The starting design is a 63-residue minibinder, modelled with its third strand paired along a strand of a thioesterase family protein from Micrococcaceae.

Target sequence: MSPTEVPEHAFTCELQVRWSDQDVNEHVNNSRILTLTEEARVQATKAWTGVVPDARVVRALNVSFEHPIHYGPALIAHVWISRIGTSSFTFSHTLSQDGVRCAYIEATVVTIDPETKQSRPLSDQLRAALVPQLAAESVTGPGN

Starting binder sequence: LPFIRFLEDLSPDTGPEQEAEFNGHRVIARVDIDPSDTVDARGFRPFTARIEFDERELASRLN

Here is the predicted structure of the unmutated complex.
């Protein structure tokens, strides 16, 4: 289910679309949209924590493709957190051009011990950085 | 950085389950169409996709 409201505190960035990201119908390819979305959540994590993220993997993506994205107009991402669990958390993203929401994406990521490759609990430092980024309706969401 | 690549078959027109490639791994994308949505004049149809990885796929990736 796609949210209808972007939190006022959401991280905002512009994503760089290239001409070659488009297919023959002049729509940015769906896989490229997901890659651009990943760039947005990397930038958001760096803004929130001060470091480029590592030791996490995507467990699930839920995507709503609502309008085509094109080369030319600025592609604006808003990023926030919609759920914090024990070893995982969920990013929410909107991607918009010219004030029109084109896509909504949820990405659930799991923190990983890089040596054992097993999931591990969010550090206290990471959790503290994520809590202020929760949407107001989802402050204490379900999780593992 | 992990990358997602599809073989141009992630679309609303091929069926409710579609093969996709995520950072070199083949996965199944589950596709859903809201029946109240219509195709626009340029052929775009809104849709949703869900992509999940099992634990074995997660263990093979670093983030």

Binder residues F47, A49, I51 and F53 form backbone hydrogen bonds with target F65, V63, L61 and R59, respectively. The binder's N-terminal loop lies against the target helix bearing N30, S31, L34 and T35, while its own helix rests near target V57. All structures and binding outcomes here are computed and would need to be confirmed by experiment. Mutations always refer to the binder, and each variant is built from and compared with the best design so far.

What does F44E/E52D/F53Y do, changing one loop position and two in the third strand? It ranks worse than the starting design. Binder F44 originally lies against target H27 and F65 through P68, binder F53 against target V58 and R59, and binder E52 only grazes the surface. The variant cannot be placed reliably. Trading a well-packed ring for a charge at position 44 is a plausible cost, but the three effects cannot be separated.

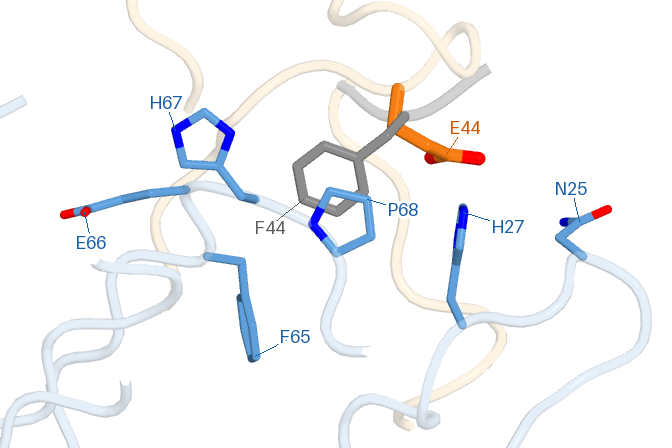
F44E is shown with the old side chain in gray, the new one in orange, and target residues including H27, F65 and P68 in blue. The close-ups each come from a single predicted structure, whose polar contacts are dashed; the text counts only contacts that most of the models share.

How does F47L/A49N/E52G fare, with every mutation in the third strand? It is expected to be a much weaker binder. Binder F47 and A49 had paired with target F65 and V63, and no dependable pose remains. Asparagine and glycine are poor strand formers, so together they may undermine that pairing.

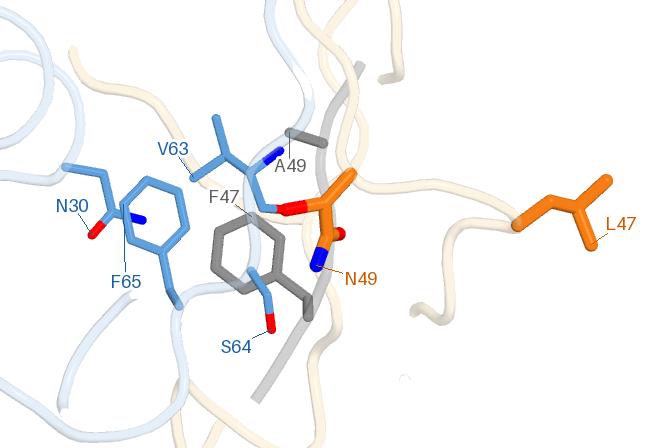
A49N and F47L appear with target N30, V63, S64 and F65.

What follows from F6Y/A49E/L58M, spread over loop, strand and helix? This combination is inferior by the score. Beforehand, binder F6 touches target S31 and L34, binder A49 pairs with target V63, and binder L58 meets target V57 and R59. Added polarity may suit the first two sites poorly, though the new pose is too uncertain to tell.

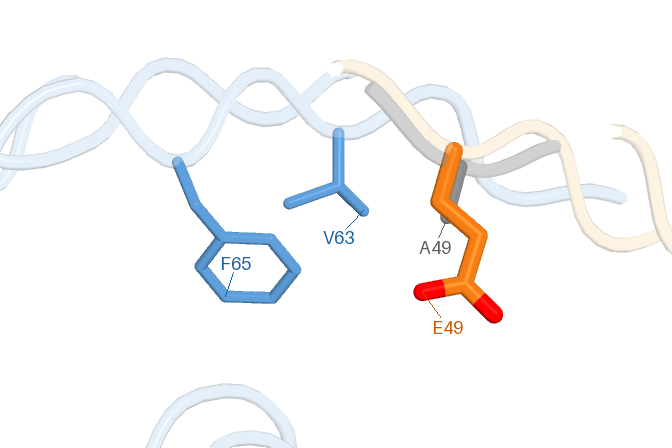
A49E is drawn beside target V63 and F65.

How does the single strand mutation F47R compare? It is predicted to be tolerated, with no advantage, and is not kept. Arginine preserves the backbone bond and packing with target F65, and hydrogen-bonds to target N30 where the ring had packed. Binder R42 gains a salt bridge to target E26, while binder L10 loses its bond to target N30. Such gains and losses may cancel.

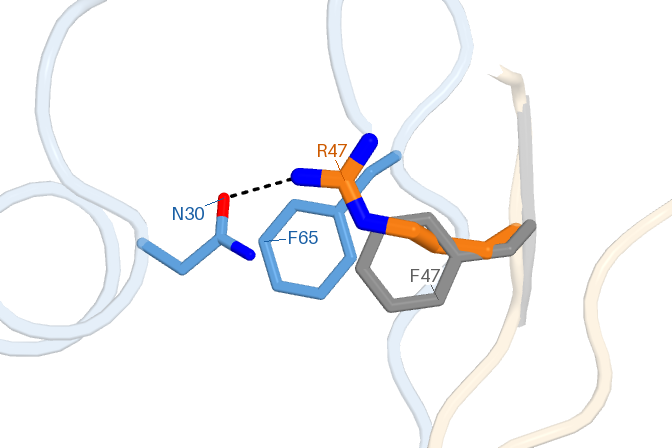
F47R is shown with target N30 and F65.

What about L1A/I51R/L62F, at both ends of the chain and in the third strand? It ranks far worse. Binder L1 had only brushed target V42, binder L62 had touched target K117, and binder I51 had both paired with and packed against target L61. No trustworthy pose emerges, but putting a charge beside that leucine is a reasonable suspect.

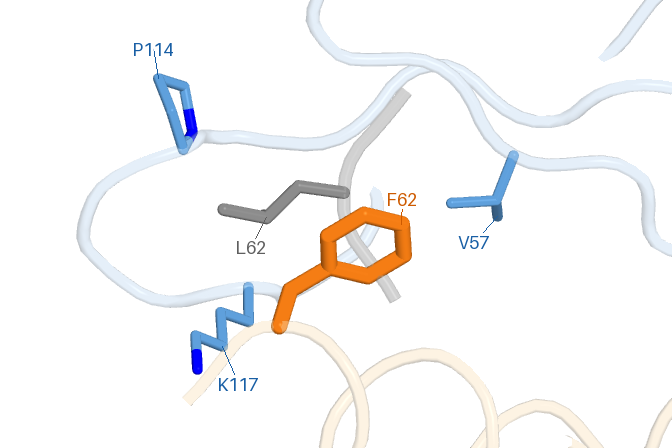
L62F appears near target V57, P114 and K117, with the variant overlaid on the earlier design's pose.

Where does I51F/E52W/N63Q land? It is expected to reduce affinity. The mutations alter binder I51, against target L61, binder E52, at the fringe of target R59 and A60, and binder N63, against target V57. Two adjacent aromatics may be too bulky for this strand, although there is no reliable model of their contacts.

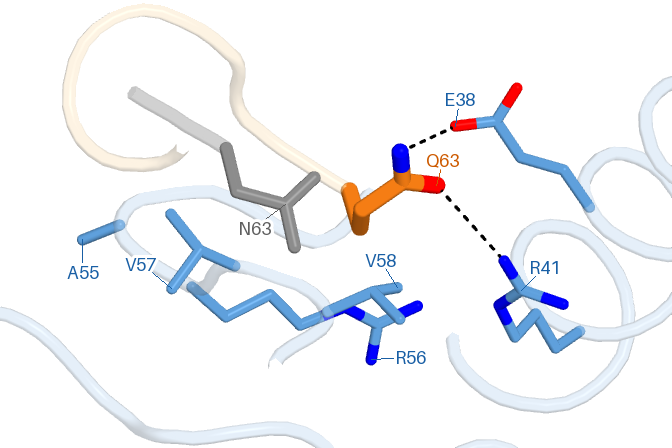
N63Q is shown among target residues including R56, V57 and V58.

What comes of E8D, which shortens an acidic side chain in the N-terminal loop? It is predicted to be advantageous and becomes the best design so far. Neither glutamate nor aspartate holds a steady target contact here, so direct contacts do not explain the gain. An effect on the loop's shape is possible.

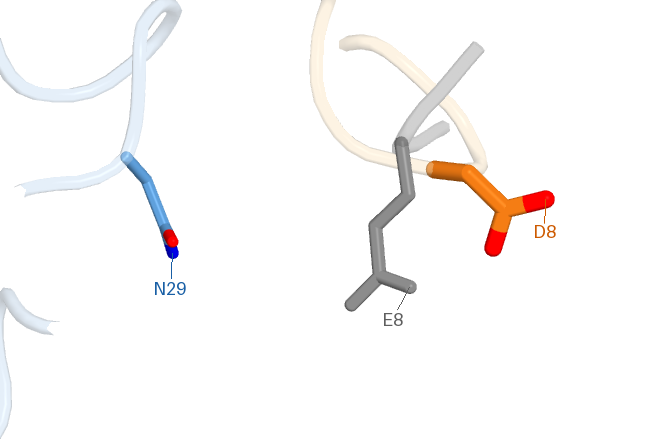
E8D is drawn with target N29.

With E8D carried forward, what does A59V in the helix do? The ranking is essentially unchanged, and alanine stays. Binder A59 rests on target K117, whereas valine only skims target V57, and binder L62 also loses touch with target K117. Those contacts seem to matter little in this design.

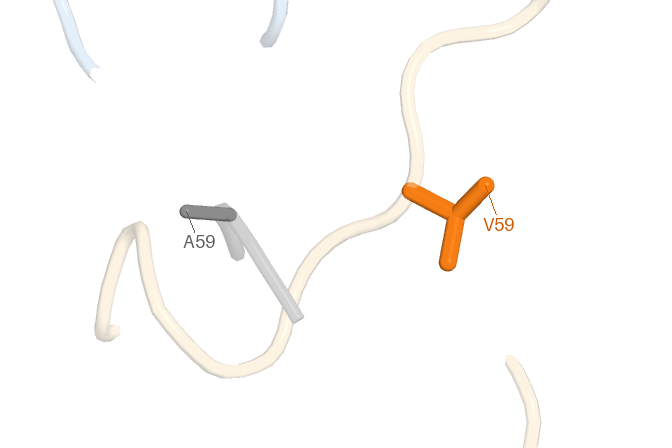
A59V is shown with the old binder overlaid on the new pose and no target residue close enough to draw.

How does D9N/I51R/E52M turn out? It is predicted to be highly damaging. In the best design so far, binder D9 nestles against target N29 and N30 and hydrogen-bonds to target N30 and S31. The variant, which has no credible pose, removes that charge and again places arginine at the position facing target L61. Both variants containing I51R fare badly, but neither isolates it.

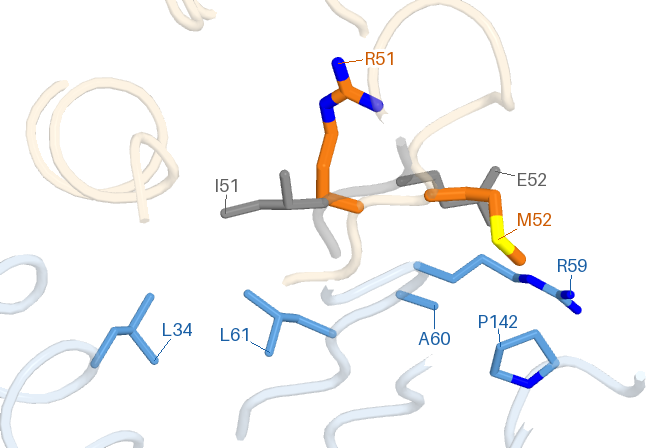
I51R and E52M appear with target residues including L34, R59, A60 and L61.

And the loop mutation D9L by itself? A much weaker binder is expected. Leucine cannot reproduce aspartate's hydrogen bonds to target S31 and the backbone of target N30, and it scarcely reaches S31. The pose shifts, and binder F47 comes away from target N30. Aspartate often caps the exposed backbone amides at the start of a helix, which may be its role here.

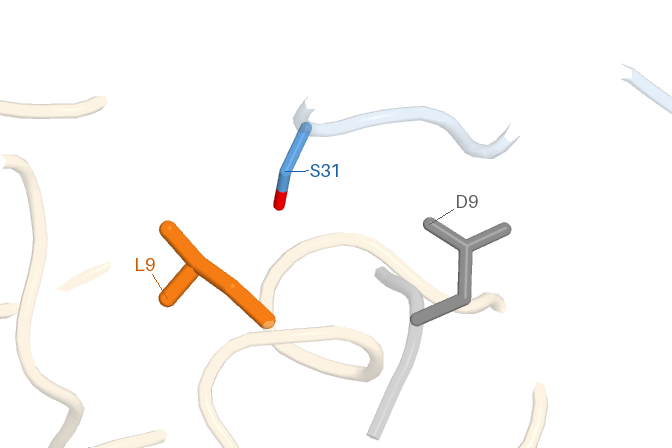
D9L is shown beside target S31, with the old binder overlaid on the new pose.

What is the effect of F44W/P46H/A49W, in the third strand and the loop before it? By the score it is far inferior. Binder F44 had covered the target loop around H67, binder P46 had lightly touched target F65 and E66, and binder A49 had paired with target V63. The new placement is unresolved. Every variant that enlarges A49 ranks lower, suggesting limited room, though other mutations always accompany it.

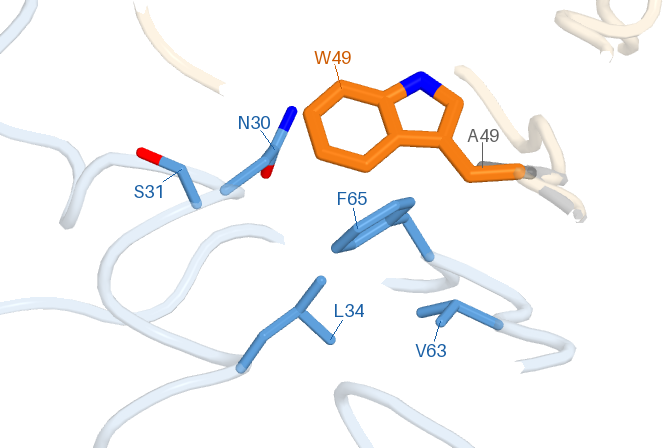
A49W is drawn with target N30, S31, L34, V63 and F65.

How does L10I/S11G/Q18L compare, altering the N-terminal loop and first strand? It is expected to enhance affinity greatly, and all three mutations are carried forward. Binder I10 keeps the backbone bond to target N30 but packs against target S31 instead of F65. Binder F3 gains contacts with target E38, E39 and V42, while binder F47 and L62 lose their packing on target N30 and K117. Binder positions 11 and 18 have no steady contact before or after. The loop may now settle better along the target helix, but no single mutation can take the credit.

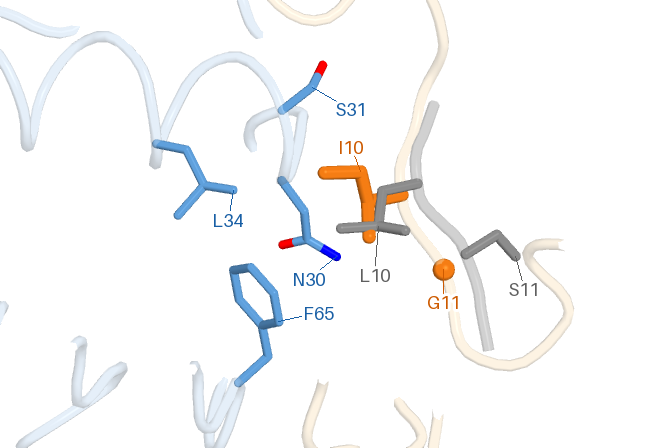
L10I and S11G are shown with target N30, S31, L34 and F65.

What does the strand mutation E52Y do to this new design? It ranks far worse. Tyrosine packs against target A60, which glutamate hardly reached, but the pose shifts. Binder L7 moves onto target N30, S31 and L34, and binder F3 leaves target E38, E39 and V42. The added contacts apparently fail to repay that loss.

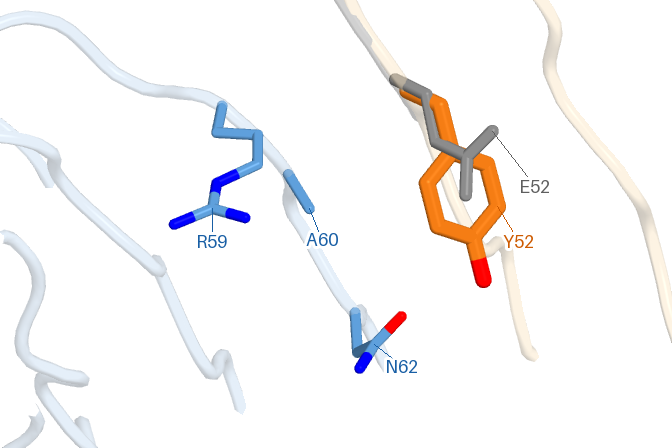
E52Y appears beside target R59, A60 and N62.

What happens when E55K reverses a charge in the helix? The reversal is predicted to be tolerated, though it is not adopted. A salt bridge with target R59 gives way to two neighboring positive charges, and binder F53 loses contact with target V58. Packing on target V110 survives, so the side chain's aliphatic stem may matter more than its charge.

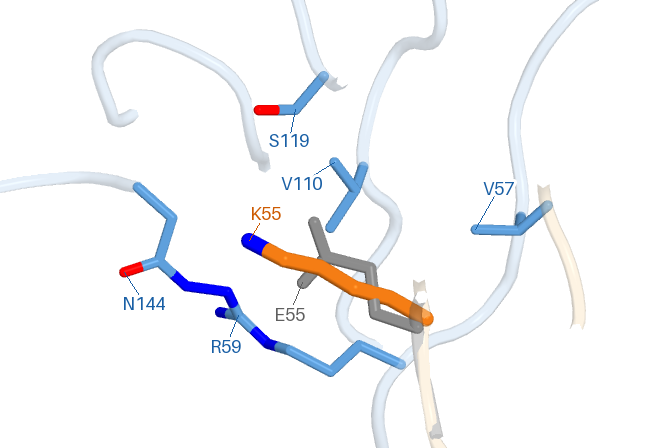
E55K is shown with target residues including V57, R59 and V110.

How does I4A/F44Y/A59H fare, across two loops and the helix? It is expected to reduce affinity sharply. Binder I4 had packed against target V58 and made a backbone hydrogen bond to target E38, and alanine does neither. Binder Y44 keeps target E66, H67 and P68 but loses F65, and binder H59 gives up alanine's contacts with target I112 and K117. Binder F3 also slips off target E39 and V42, so the cost may be spread widely.

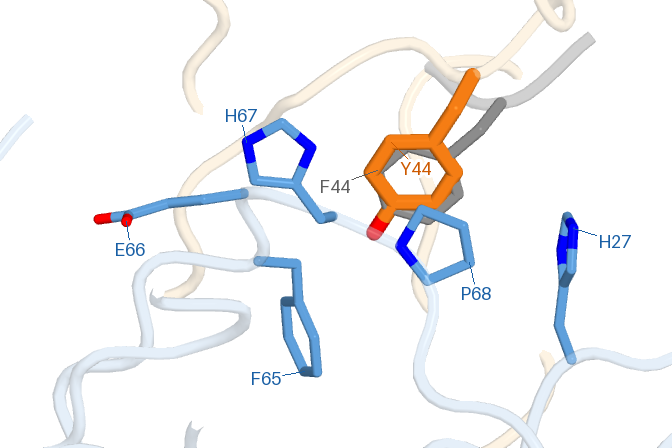
F44Y is drawn with target H27 and F65 through P68.

What results from R50Y/E55Y/L62E, in the strand, helix and tail? The prediction is severely damaging. Binder Y50 replaces a hydrogen bond to target N62 with packing, and binder Y55 moves from target R59 and V110 to V57 and V58. Binder E62 loses leucine's hold on target V57, I112 and K117, plausibly because a charge suits that largely nonpolar patch poorly. The pose shifts, and binder F3 again leaves its site.

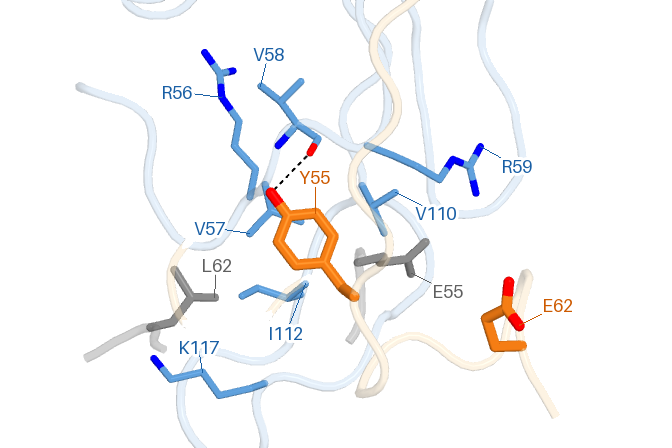
E55Y and L62E appear with target residues including V57, R59, V110, I112 and K117.

Where do the loop mutations I10L/R42D/F44W leave the design? It ranks about the same, so they are not retained. Binder L10 keeps the bond to target N30 and returns to target F65. Binder W44 holds target H67 and P68, exchanging F65 and E66 for H27, and binder position 42 has no steady contact either way. Unless the mutations offset one another, isoleucine is not essential at position 10 and tryptophan is acceptable at 44.

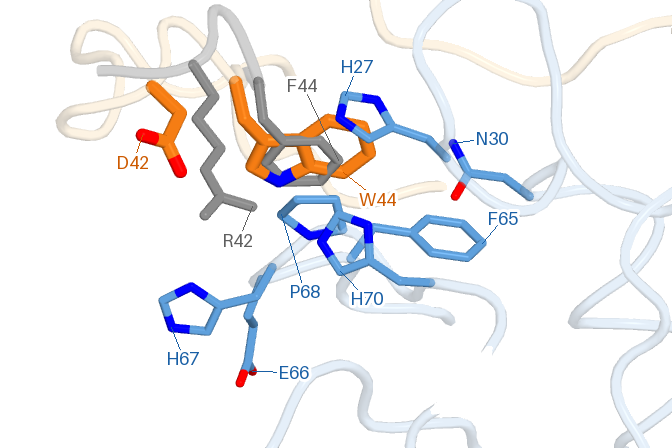
F44W and R42D are shown with target residues including H27, F65, H67 and P68.

What about D40E, which lengthens an acidic loop residue? It is level by the score, and aspartate remains. Glutamate reaches a hydrogen bond with target H67, where aspartate merely grazed target P68, but binder I4 loses its packing on target V58. A new polar bond may add little when water competes for it.

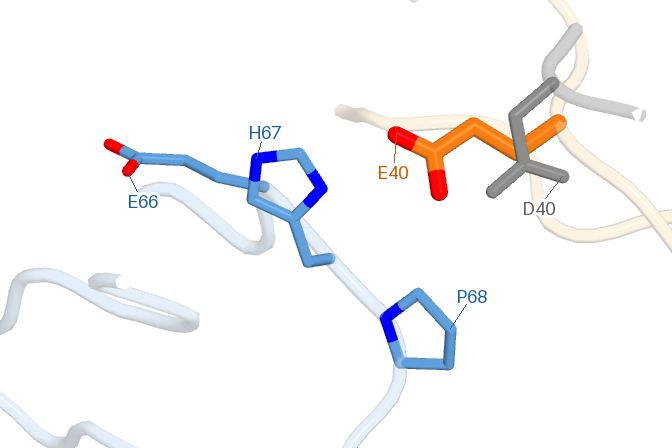
D40E is drawn beside target E66, H67 and P68.

How does I4H/D9Q/T48W compare, changing the N-terminal loop and third strand? It is expected to be a far weaker binder. Binder H4 loses target E38 and V58, and binder Q9 loses target N29, while binder W48 touches target S64 as threonine did. The pose shifts, with binder L7 engaging the target helix and binder F3 leaving it. The loop mutations look the likelier cause, though neither is isolated.

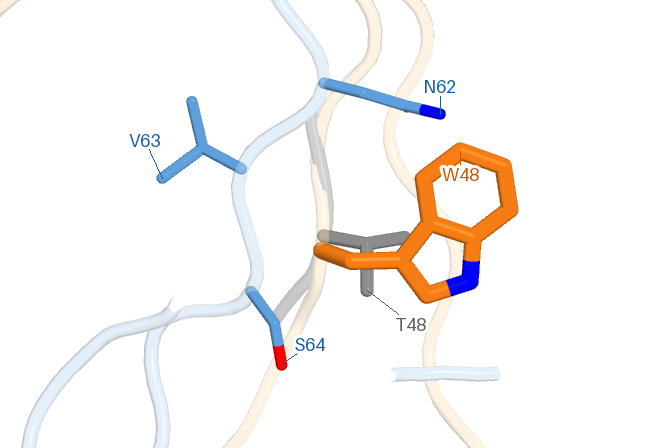
T48W appears with target N62, V63 and S64.

The best design overall carries E8D/L10I/S11G/Q18L. It ranks far better than the starting design, and its interface is predicted with confidence.

Final binder sequence: LPFIRFLDDIGPDTGPELEAEFNGHRVIARVDIDPSDTVDARGFRPFTARIEFDERELASRLN

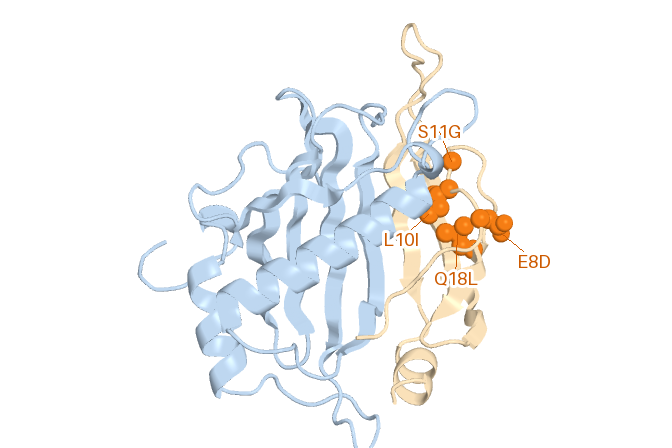
The final complex is shown with the target in pale blue, the binder in pale orange, and side chains that differ from the start as orange spheres.

The predictions favor a binder that pairs a strand with target R59 through F65, using binder positions 47, 49, 51 and 53. Small A49 and hydrophobic I51 look safest, judging from combined mutations, while position 47 accepts phenylalanine or arginine. In the binder's N-terminal loop they favor aspartates at 8 and 9, the I10/G11 pair together with L18 in the first strand, F3 against target E38, E39 and V42, and binder I4 against target V58.

On the flanks, the favored design offers an aromatic at binder position 44 to target H67 and P68, and nonpolar binder residues 58, 59 and 62 to the target patch of V57, I112 and K117. Either charge is tolerated at binder position 55. The predictions argue against leucine at binder position 9 and tyrosine at 52, and more tentatively against bulk at 49 or charge at 44, 51 and 62. They also disfavor new contacts that come at the price of pulling binder F3 off the target helix.